# Reshaping a minibinder against a DUF7698 protein

A methionine on one helix of the target, a DUF7698 domain-containing protein from Bacillota, offered the binder a flexible, nonpolar side chain to gather around. Near it lay a histidine, a glutamine-bearing loop and strands rich in hydrophobic residues.

Target sequence: MMKTNNAYFENLRQIAEKWEQEKAERKDRKAQILEAYGWDSEELKAWYEEDQAATYPIPQGACKAYRAFTNTLEHGEDEIEMNDFLWDREVDDFVDALRKAGFDSFIYTNQSTAVMENLHGFAKAGCTMTGLTTITRRERRFGEYRDEEILGIHFTL

Starting binder sequence: MKDKVVDVDEVLDILVDFLESLKENGVDSAKIDEKIEDLKEKFSVVKEDDVAKFLKRAAYNMLLDYKDEFEDDFDDFDEIEDLFEKFVKKLF

Co-folded model of the target and the binder:
């Protein structure tokens, strides 16, 4: 599936993998604490304090940039396609991640009610809307290629 | 009667006019004016008129969201539904 490396996104992937390993270890420690000390223990209370303090280390906007990158590769597209919804607070992190990953442009294809908020957020983050464009998604099914034409708005980063 | 929208200003006008109609039917004017100003600010970043084709579905969904948000402020549900359908027809 993934055939093209990107150093920035590979680093994000490794950070995410480490978080999942640490999360699984915390879950295992909770089970050990419950078995050894029960629900009404200082050890479980300390575990909850640690768990509540643990925060996912990658901003959600950067996660969505990585997801856009992987989806773009899966569809055989030449420019990043952003088809996903972004909360206002995620827009800056999304744009920053694409810039750090070395991209010069992206195509926004999401048509949810958040469209205007996202377009406005991109402009505030310094992206330039250059116009309407059409992209081709290519999927291979049963040994054959199938193309789908998608409307989107092109931005420079 | 028009069954299509050709530019971004027309999409904005349809949304603003729907919100103004809500004020005329007794919805809180200050709340509506805030939404209108927010719409105008957000639409101000759209520089390319051909983008209007992309925005039609979003505009439909925005009309639906406004209808859902304010329908409880109407005494007669059929009135806001009729108003919504009137403005949807202007988009398409």
């Amino acid at each position: 599936m993934m055939k093209t490396n990107n150093a920035y996104f590979e680093n994000l992937r490794q950070i995410a993998e480490k978080w999942e390993q640490e999360k699984a270890e915390r879950k295992d420690r909770k089970a050990q604490i419950l078995e050894a000390y029960g629900w009404d223990s200082e050890e479980l209370k300390a575990w909850y304090e640690e768990d509540q303090a643990a925060t996912y280390p990658i901003p959600q906007g950067a996660c969505k940039a990585y997801r856009a990158f992987t989806n773009t590769l899966e569809h055989g597209e030449d420019e990043i396609e952003m088809n996903d919804f972004l909360w206002d607070r995620e827009v800056d992190d999304f744009v920053d991640a694409l810039r750090k990953a070395g991209f010069d442009s992206f195509i926004y294809t999401n048509q949810s009610t958040a469209v205007m908020e996202n377009l406005h957020g991109f402009a505030k983050a310094g992206c330039t809307m250059t116009g309407l464009t059409t992209i081709t998604r290519r999927e291979r099914r049963f040994g054959e290629y199938r193309d789908e034409e998608i409307l989107g708005i092109h931005f420079t980063l | 009667m028009k069954d299509k929208v050709v530019d971004v200003d027309e999409v904005l006008d349809i949304l603003v006019d729907f919100l103004e109609s809500l004020k005329e039917n007794g919805v809180d004017s200050a709340k509506i004016d805030e939404k209108i100003e927010d719409l105008k600010e957000k639409f101000s970043v759209v520089k390319e008129d051909d983008v209007a084709k992309f925005l039609k579905r979003a505009a439909y969904n925005m009309l639906l969201d406004y209808k859902d948000e304010f329908e409880d402020d109407f005494d007669d549900f059929d009135e806001i539904e009729d108003l919504f359908e009137k403005f949807v027809k202007k988009l398409f």

Every structure and outcome here was computed, and none was tested in the laboratory.

Helix 2 of the 92-residue binder lay against target Met116 and His120, the following loop ran along Met129 to Gly131, and helix 3 covered the strands and Gln111. Below, residues numbered above 100 belong to the target and all others to the binder. Each variant was compared with its parent, the best design up to that point.

## Ala58→Phe

Ala58, in helix 3, rested against Val115. With phenylalanine there, predicted binding was essentially unchanged, and the parent was kept. The ring reached Thr113 and Met116 as well as Val115, but Leu55 and Met62 both lost Met116. The gains and losses may have cancelled.

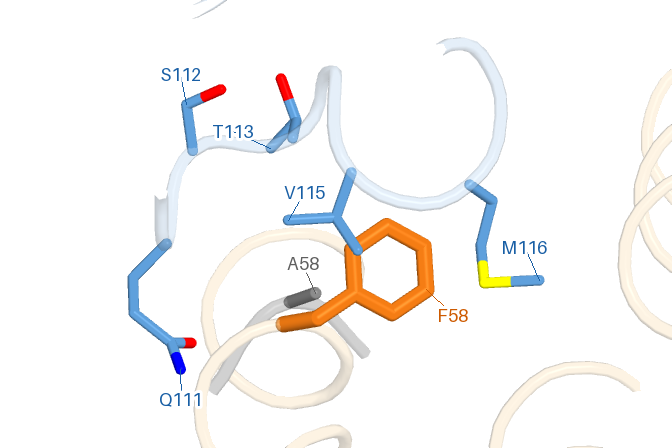
Ala58→Phe near Thr113, Val115 and Met116, with the old side chain gray, the new one orange and target residues blue. Dashes in these pictures mark polar contacts in a single prediction; the text counts only contacts that most of the models share.

## Val46→Trp

In the loop after helix 2, Val46 touched Met129. The tryptophan variant ranked worse. It could not be placed reliably on the target, perhaps because the large ring did not fit where valine had.

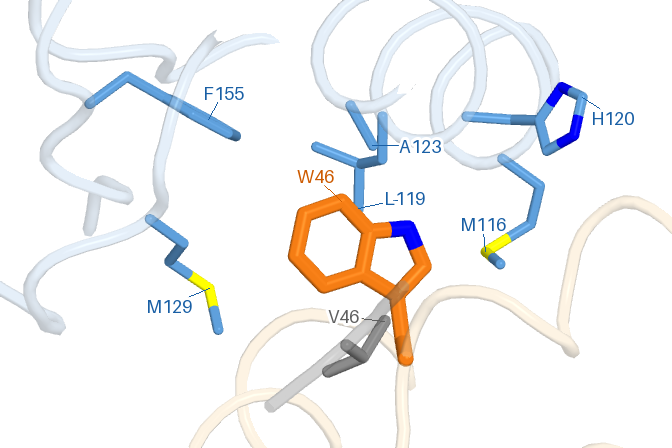
Val46→Trp with target Leu119, His120, Ala123 and Met129.

## Val16→Lys/Phe43→Met/Phe54→Leu/Arg57→Glu

Val16, in helix 1, had no lasting target contact, while Phe43 in helix 2 touched Met116. In helix 3, Arg57 met Gln111, and Phe54 spread across a patch including Tyr108, Leu151, Gly152 and Ile153. Predicted affinity fell sharply. No dependable binding arrangement emerged. Losing two aromatic rings is a plausible cause, although the four swaps cannot be judged separately.

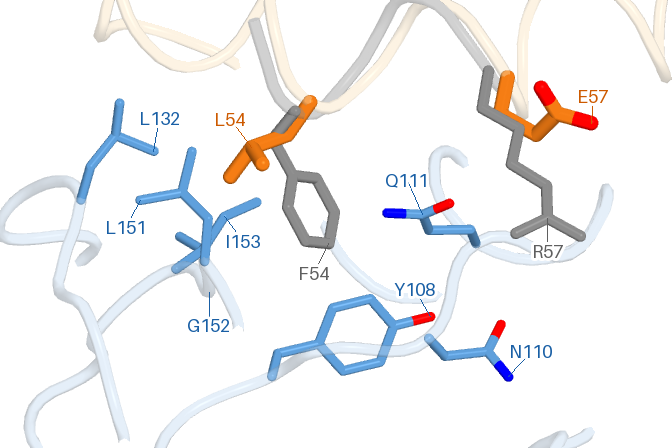
Phe54→Leu and Arg57→Glu with target Tyr108, Gln111, Leu151 and Ile153.

## Lys42→Leu/Phe43→Leu/Leu55→Gln/Met62→Gln

All four original residues, from helices 2 and 3, touched Met116, and Lys42 also lay against Glu117 and His120. This variant was a far poorer predicted binder. Its position on the target was uncertain. Together the swaps probably disrupted the nonpolar enclosure around the methionine, which polar glutamines would suit poorly.

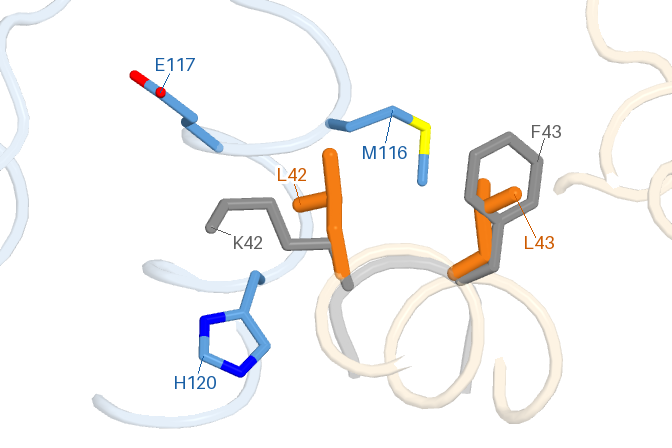
Lys42→Leu and Phe43→Leu, overlaid on the parent's pose, with target Met116, Glu117 and His120.

## Met62→Phe

Met62 reached from helix 3 to Met116. Predicted binding was weaker with phenylalanine. The ring still touched Met116, but Leu55 no longer did, and Glu41 stopped resting on His120. A rigid ring may have displaced neighbours that a flexible chain could accommodate.

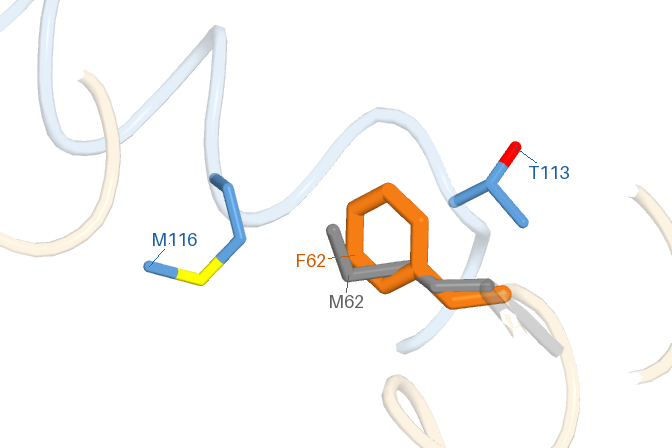
Met62→Phe beside target Thr113 and Met116.

## Glu48→His

Loop residue Glu48 lay along Thr130 and Gly131. The histidine variant ranked better and became the parent. His48 kept those contacts, added Met129 and formed a hydrogen bond to its backbone. Elsewhere, Val51 gained Gly131 and Phe54 lost Leu132. An exposed strand can offer unpaired backbone groups, and satisfying one probably helped anchor the loop.

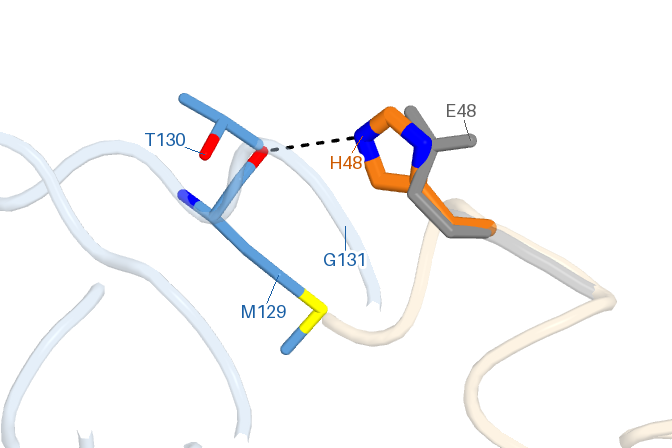
Glu48→His beside target Met129, Thr130 and Gly131.

## Leu55→Lys

Leu55, in helix 3, was among the side chains touching Met116. With lysine, predicted affinity dropped steeply. The variant had no reliable placement, likely reflecting the cost of putting a charge in nonpolar surroundings.

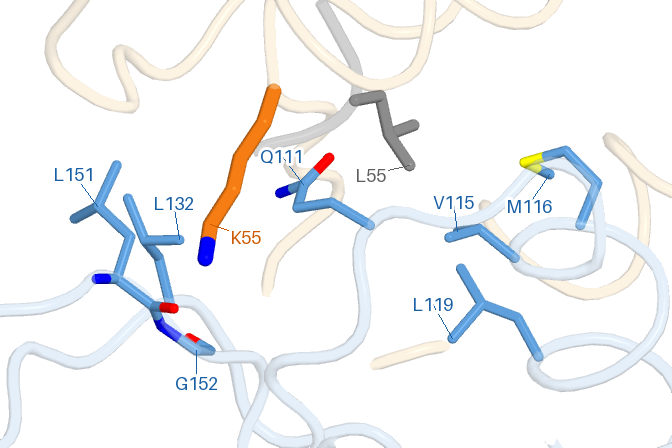
Leu55→Lys, overlaid on the parent's pose, with target Val115, Met116 and Leu119.

## Leu55→His/Ala58→Met/Asn61→His/Asp65→Asn

Along helix 3 of the parent, Leu55 touched Met116, Ala58 touched Val115 and Asp65 touched Thr113. Ala58 and Asn61 also made backbone-mediated hydrogen bonds with Gln111. The variant ranked far worse. How it would sit was unresolved. A more polar residue at 55 is one suspect, as the lysine result suggests, but the other swaps may have contributed.

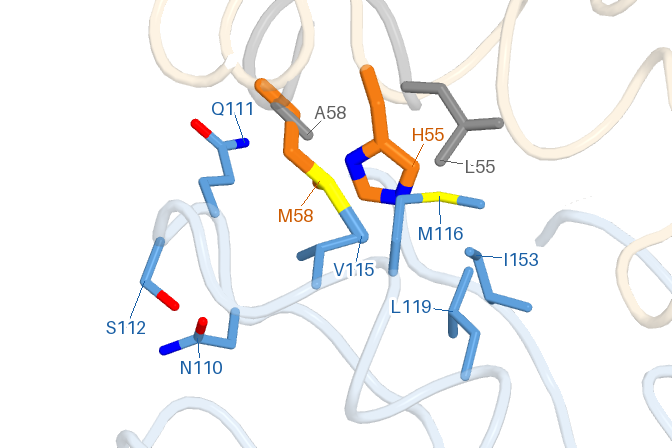
Ala58→Met and Leu55→His with target Gln111, Val115, Met116 and Leu119.

## Asp50→Asn/Lys53→Phe/Phe54→Asn/Ala58→Asp

Asp50 and Lys53, early in helix 3, both met Leu132, and Lys53 also reached Leu151. Phe54 covered the strand patch, and Ala58 faced Val115. Predicted binding became much weaker. No trustworthy complex was obtained. Polar groups at 54 and 58 would plausibly match these hydrophobic surfaces badly, though neither swap was isolated.

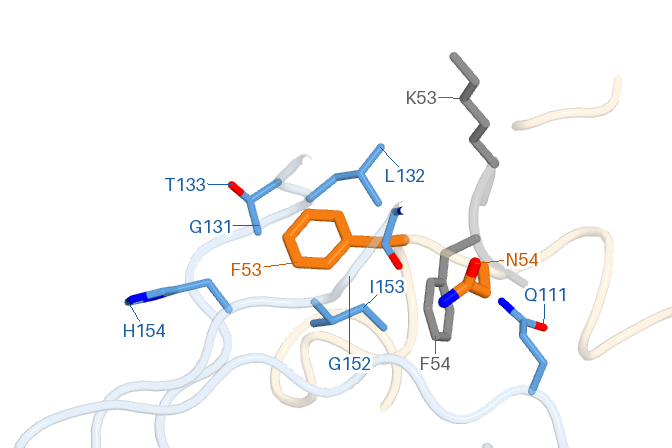
Phe54→Asn and Lys53→Phe, overlaid on the parent's pose, with target Leu132, Leu151 and Ile153.

## Lys47→Phe

Lys47, in the loop, only grazed Met129. Phenylalanine made this a far poorer predicted binder. Its placement was uncertain, and so slight an original contact does not explain the loss.

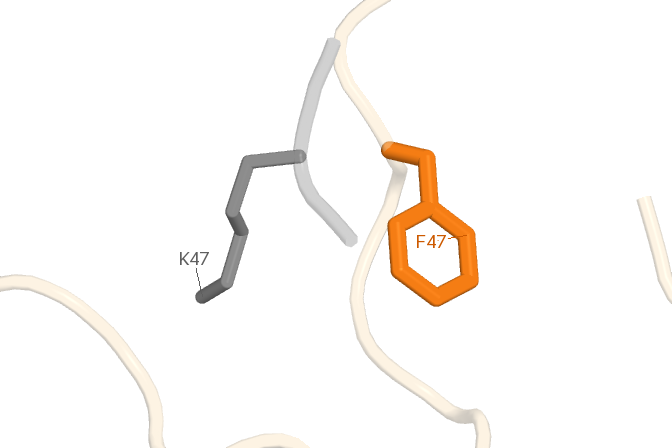
Lys47→Phe, with no target residue near enough to be drawn.

## Val45→Ile/Lys47→Arg/Asp50→Glu/Phe54→Leu

Val45, in helix 2, sat against Leu119, His120 and Ala123. Lys47 brushed Met129, Asp50 met Leu132 and Phe54 occupied the strand patch. The combination ranked far below the parent. Although each swap preserved charge or hydrophobic character, no dependable arrangement remained. Every variant lacking Phe54 fared badly, which points to the ring without isolating it.

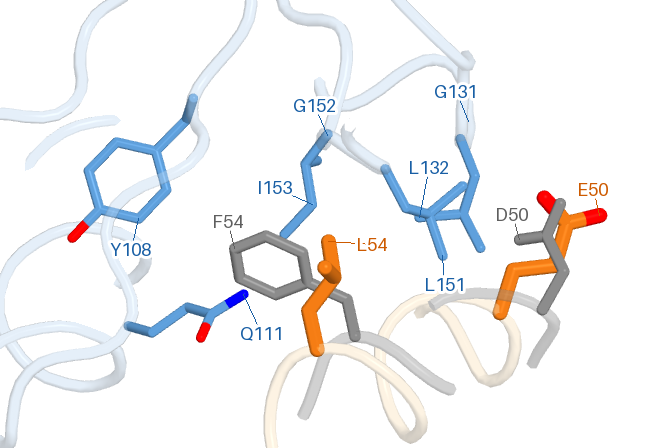
Phe54→Leu and Asp50→Glu with target Tyr108, Leu132, Leu151 and Ile153.

## Glu41→Asn

Glu41, in helix 2, both lay against His120 and hydrogen-bonded to it. Predicted affinity fell with asparagine. The hydrogen bond survived, but the packing did not, and Phe54 lost its backbone hydrogen bond with Gln111 while regaining Leu132. The shorter side chain apparently could reach the histidine but not lie along it.

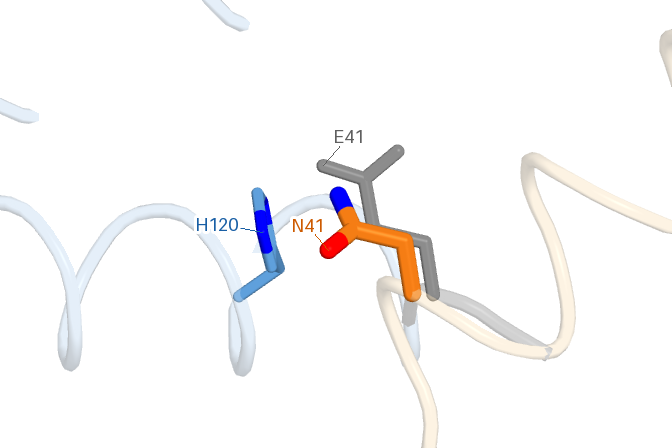
Glu41→Asn beside target His120.

## Glu41→Asp/Arg57→Trp/Ala58→Asn/Met62→Glu

In the parent, Glu41 engaged His120, Arg57 met Gln111, Ala58 met Gln111 and Val115, and Met62 touched Met116. The variant was a poorer predicted binder. Asp41 kept only the hydrogen bond, Trp57 scarcely reached Gln111, and Asn58 kept Val115 but lost the bond with Gln111. Glu62 left Met116 and sat near the similarly charged Glu117. Repulsion and lost packing may have outweighed a new salt bridge between Lys42 and Glu117.

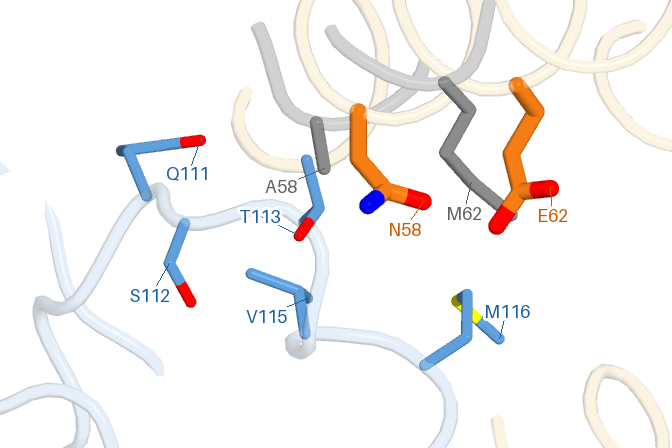
Ala58→Asn and Met62→Glu with target Gln111, Val115 and Met116.

## Lys53→Trp

Lys53 stretched across Leu132 and Leu151. Predicted binding was much weaker after the swap. Trp53 retained only Leu151, while Phe54 picked up Leu132. Lysine's flexible carbon chain may span the leucines better than a ring, but these small changes hardly account for so large a fall.

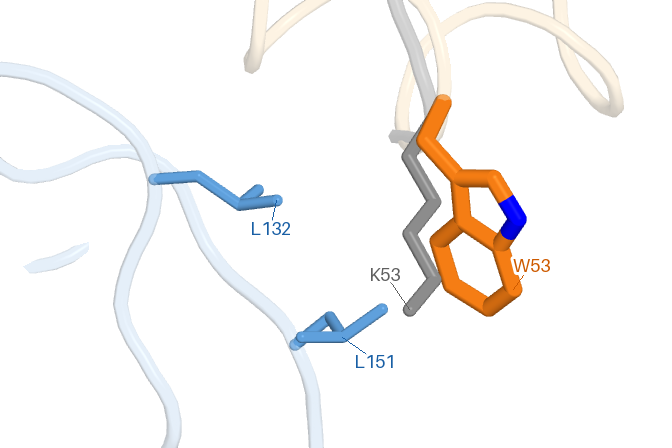
Lys53→Trp beside target Leu132 and Leu151.

## Lys42→Val/Phe43→Met/Val45→Leu/Val46→Phe

Lys42, Phe43 and Val45 lined the target helix from Met116 to Ala123, and Val46 touched Met129. Replacing all four gave a variant that ranked far worse. It had no well-defined position on the target. Shortening residue 42, removing the ring at 43 and enlarging both valines probably spoiled the match in shape.

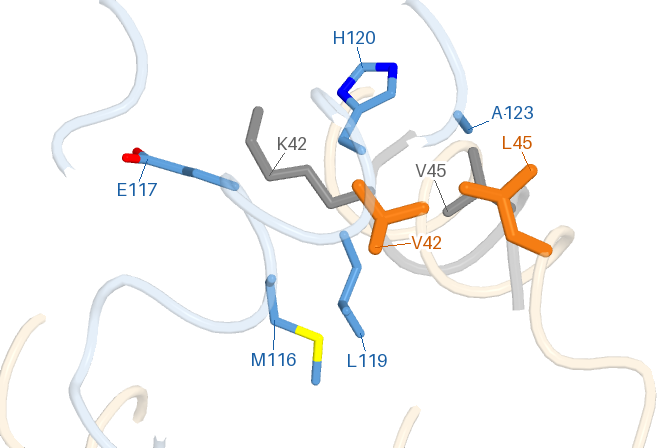
Val45→Leu and Lys42→Val with target Met116, Glu117, His120 and Ala123.

## Asp7→Ser/Arg57→Glu/Tyr60→Lys/Asp65→Ser

Neither Asp7, in an early loop, nor Tyr60, in helix 3, touched the target consistently. Arg57 met Gln111, and Asp65 met Thr113. Predicted affinity rose, and all four swaps were kept. Glu57 still lay against Gln111, Ser65 only skimmed Thr113, and Ser7 and Lys60 made no lasting contact. The contacts do not explain the gain, and no single swap can be credited. Arg57→Glu had also appeared in a much poorer variant, a reminder that a group's outcome says little about each member.

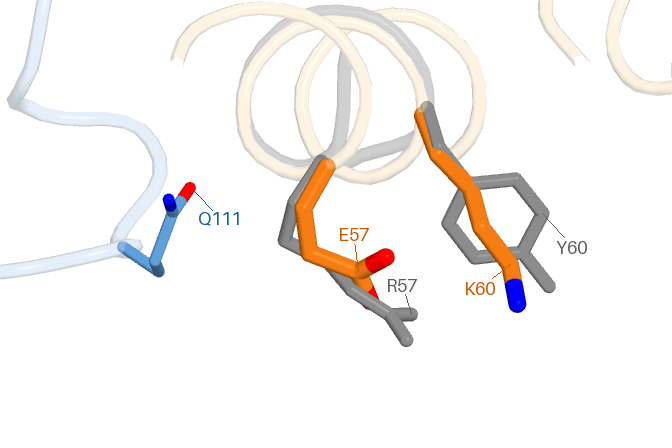
Arg57→Glu and Tyr60→Lys with target Gln111.

## The final design

The best design carried Glu48→His together with Asp7→Ser/Arg57→Glu/Tyr60→Lys/Asp65→Ser. It ranked far better than the start, and its interface was predicted with confidence.

Final binder sequence: MKDKVVSVDEVLDILVDFLESLKENGVDSAKIDEKIEDLKEKFSVVKHDDVAKFLKEAAKNMLLSYKDEFEDDFDDFDEIEDLFEKFVKKLF

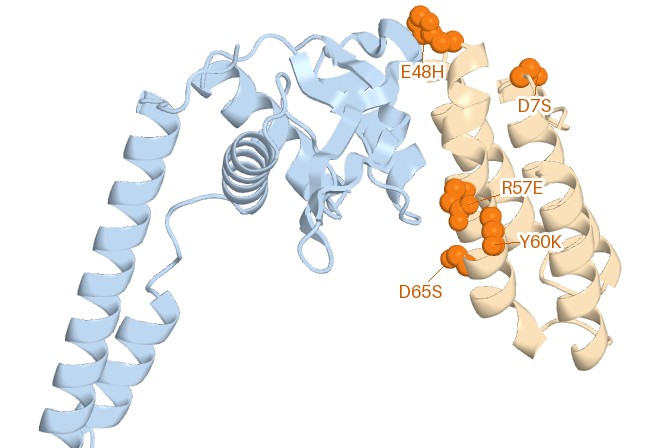
The final complex, with the target pale blue, the binder pale orange and side chains that differ from the start as orange spheres.

## What this target wants from a binder

The predictions favor a closely fitted nonpolar centre. Aromatic Phe54 covered the strand patch, with Val51 beside it on Ile153, while Phe43, Leu55 and flexible Met62 surrounded Met116. Compact valines at 45 and 46 met Ala123 and Met129, and the long chains of Lys42 and Lys53 lay along the target's helix and strand leucines, respectively. Position 58 accepted either alanine or phenylalanine.

Around that centre, they favor polar side chains with suitable reach: histidine at 48 for the Met129 backbone, and glutamate rather than a shorter residue at 41 for His120. In the final design, Asp50 and Asn61 also hydrogen-bonded to the backbones of Leu132 and Gln111.

They disfavor lysine at 55 and the bulky aromatics tried at 46, 47, 53 and 62. Less certainly, because the evidence came from grouped swaps, they also argue against replacing Phe54, placing other polar groups around Met116, or putting an acid at 62 near Glu117.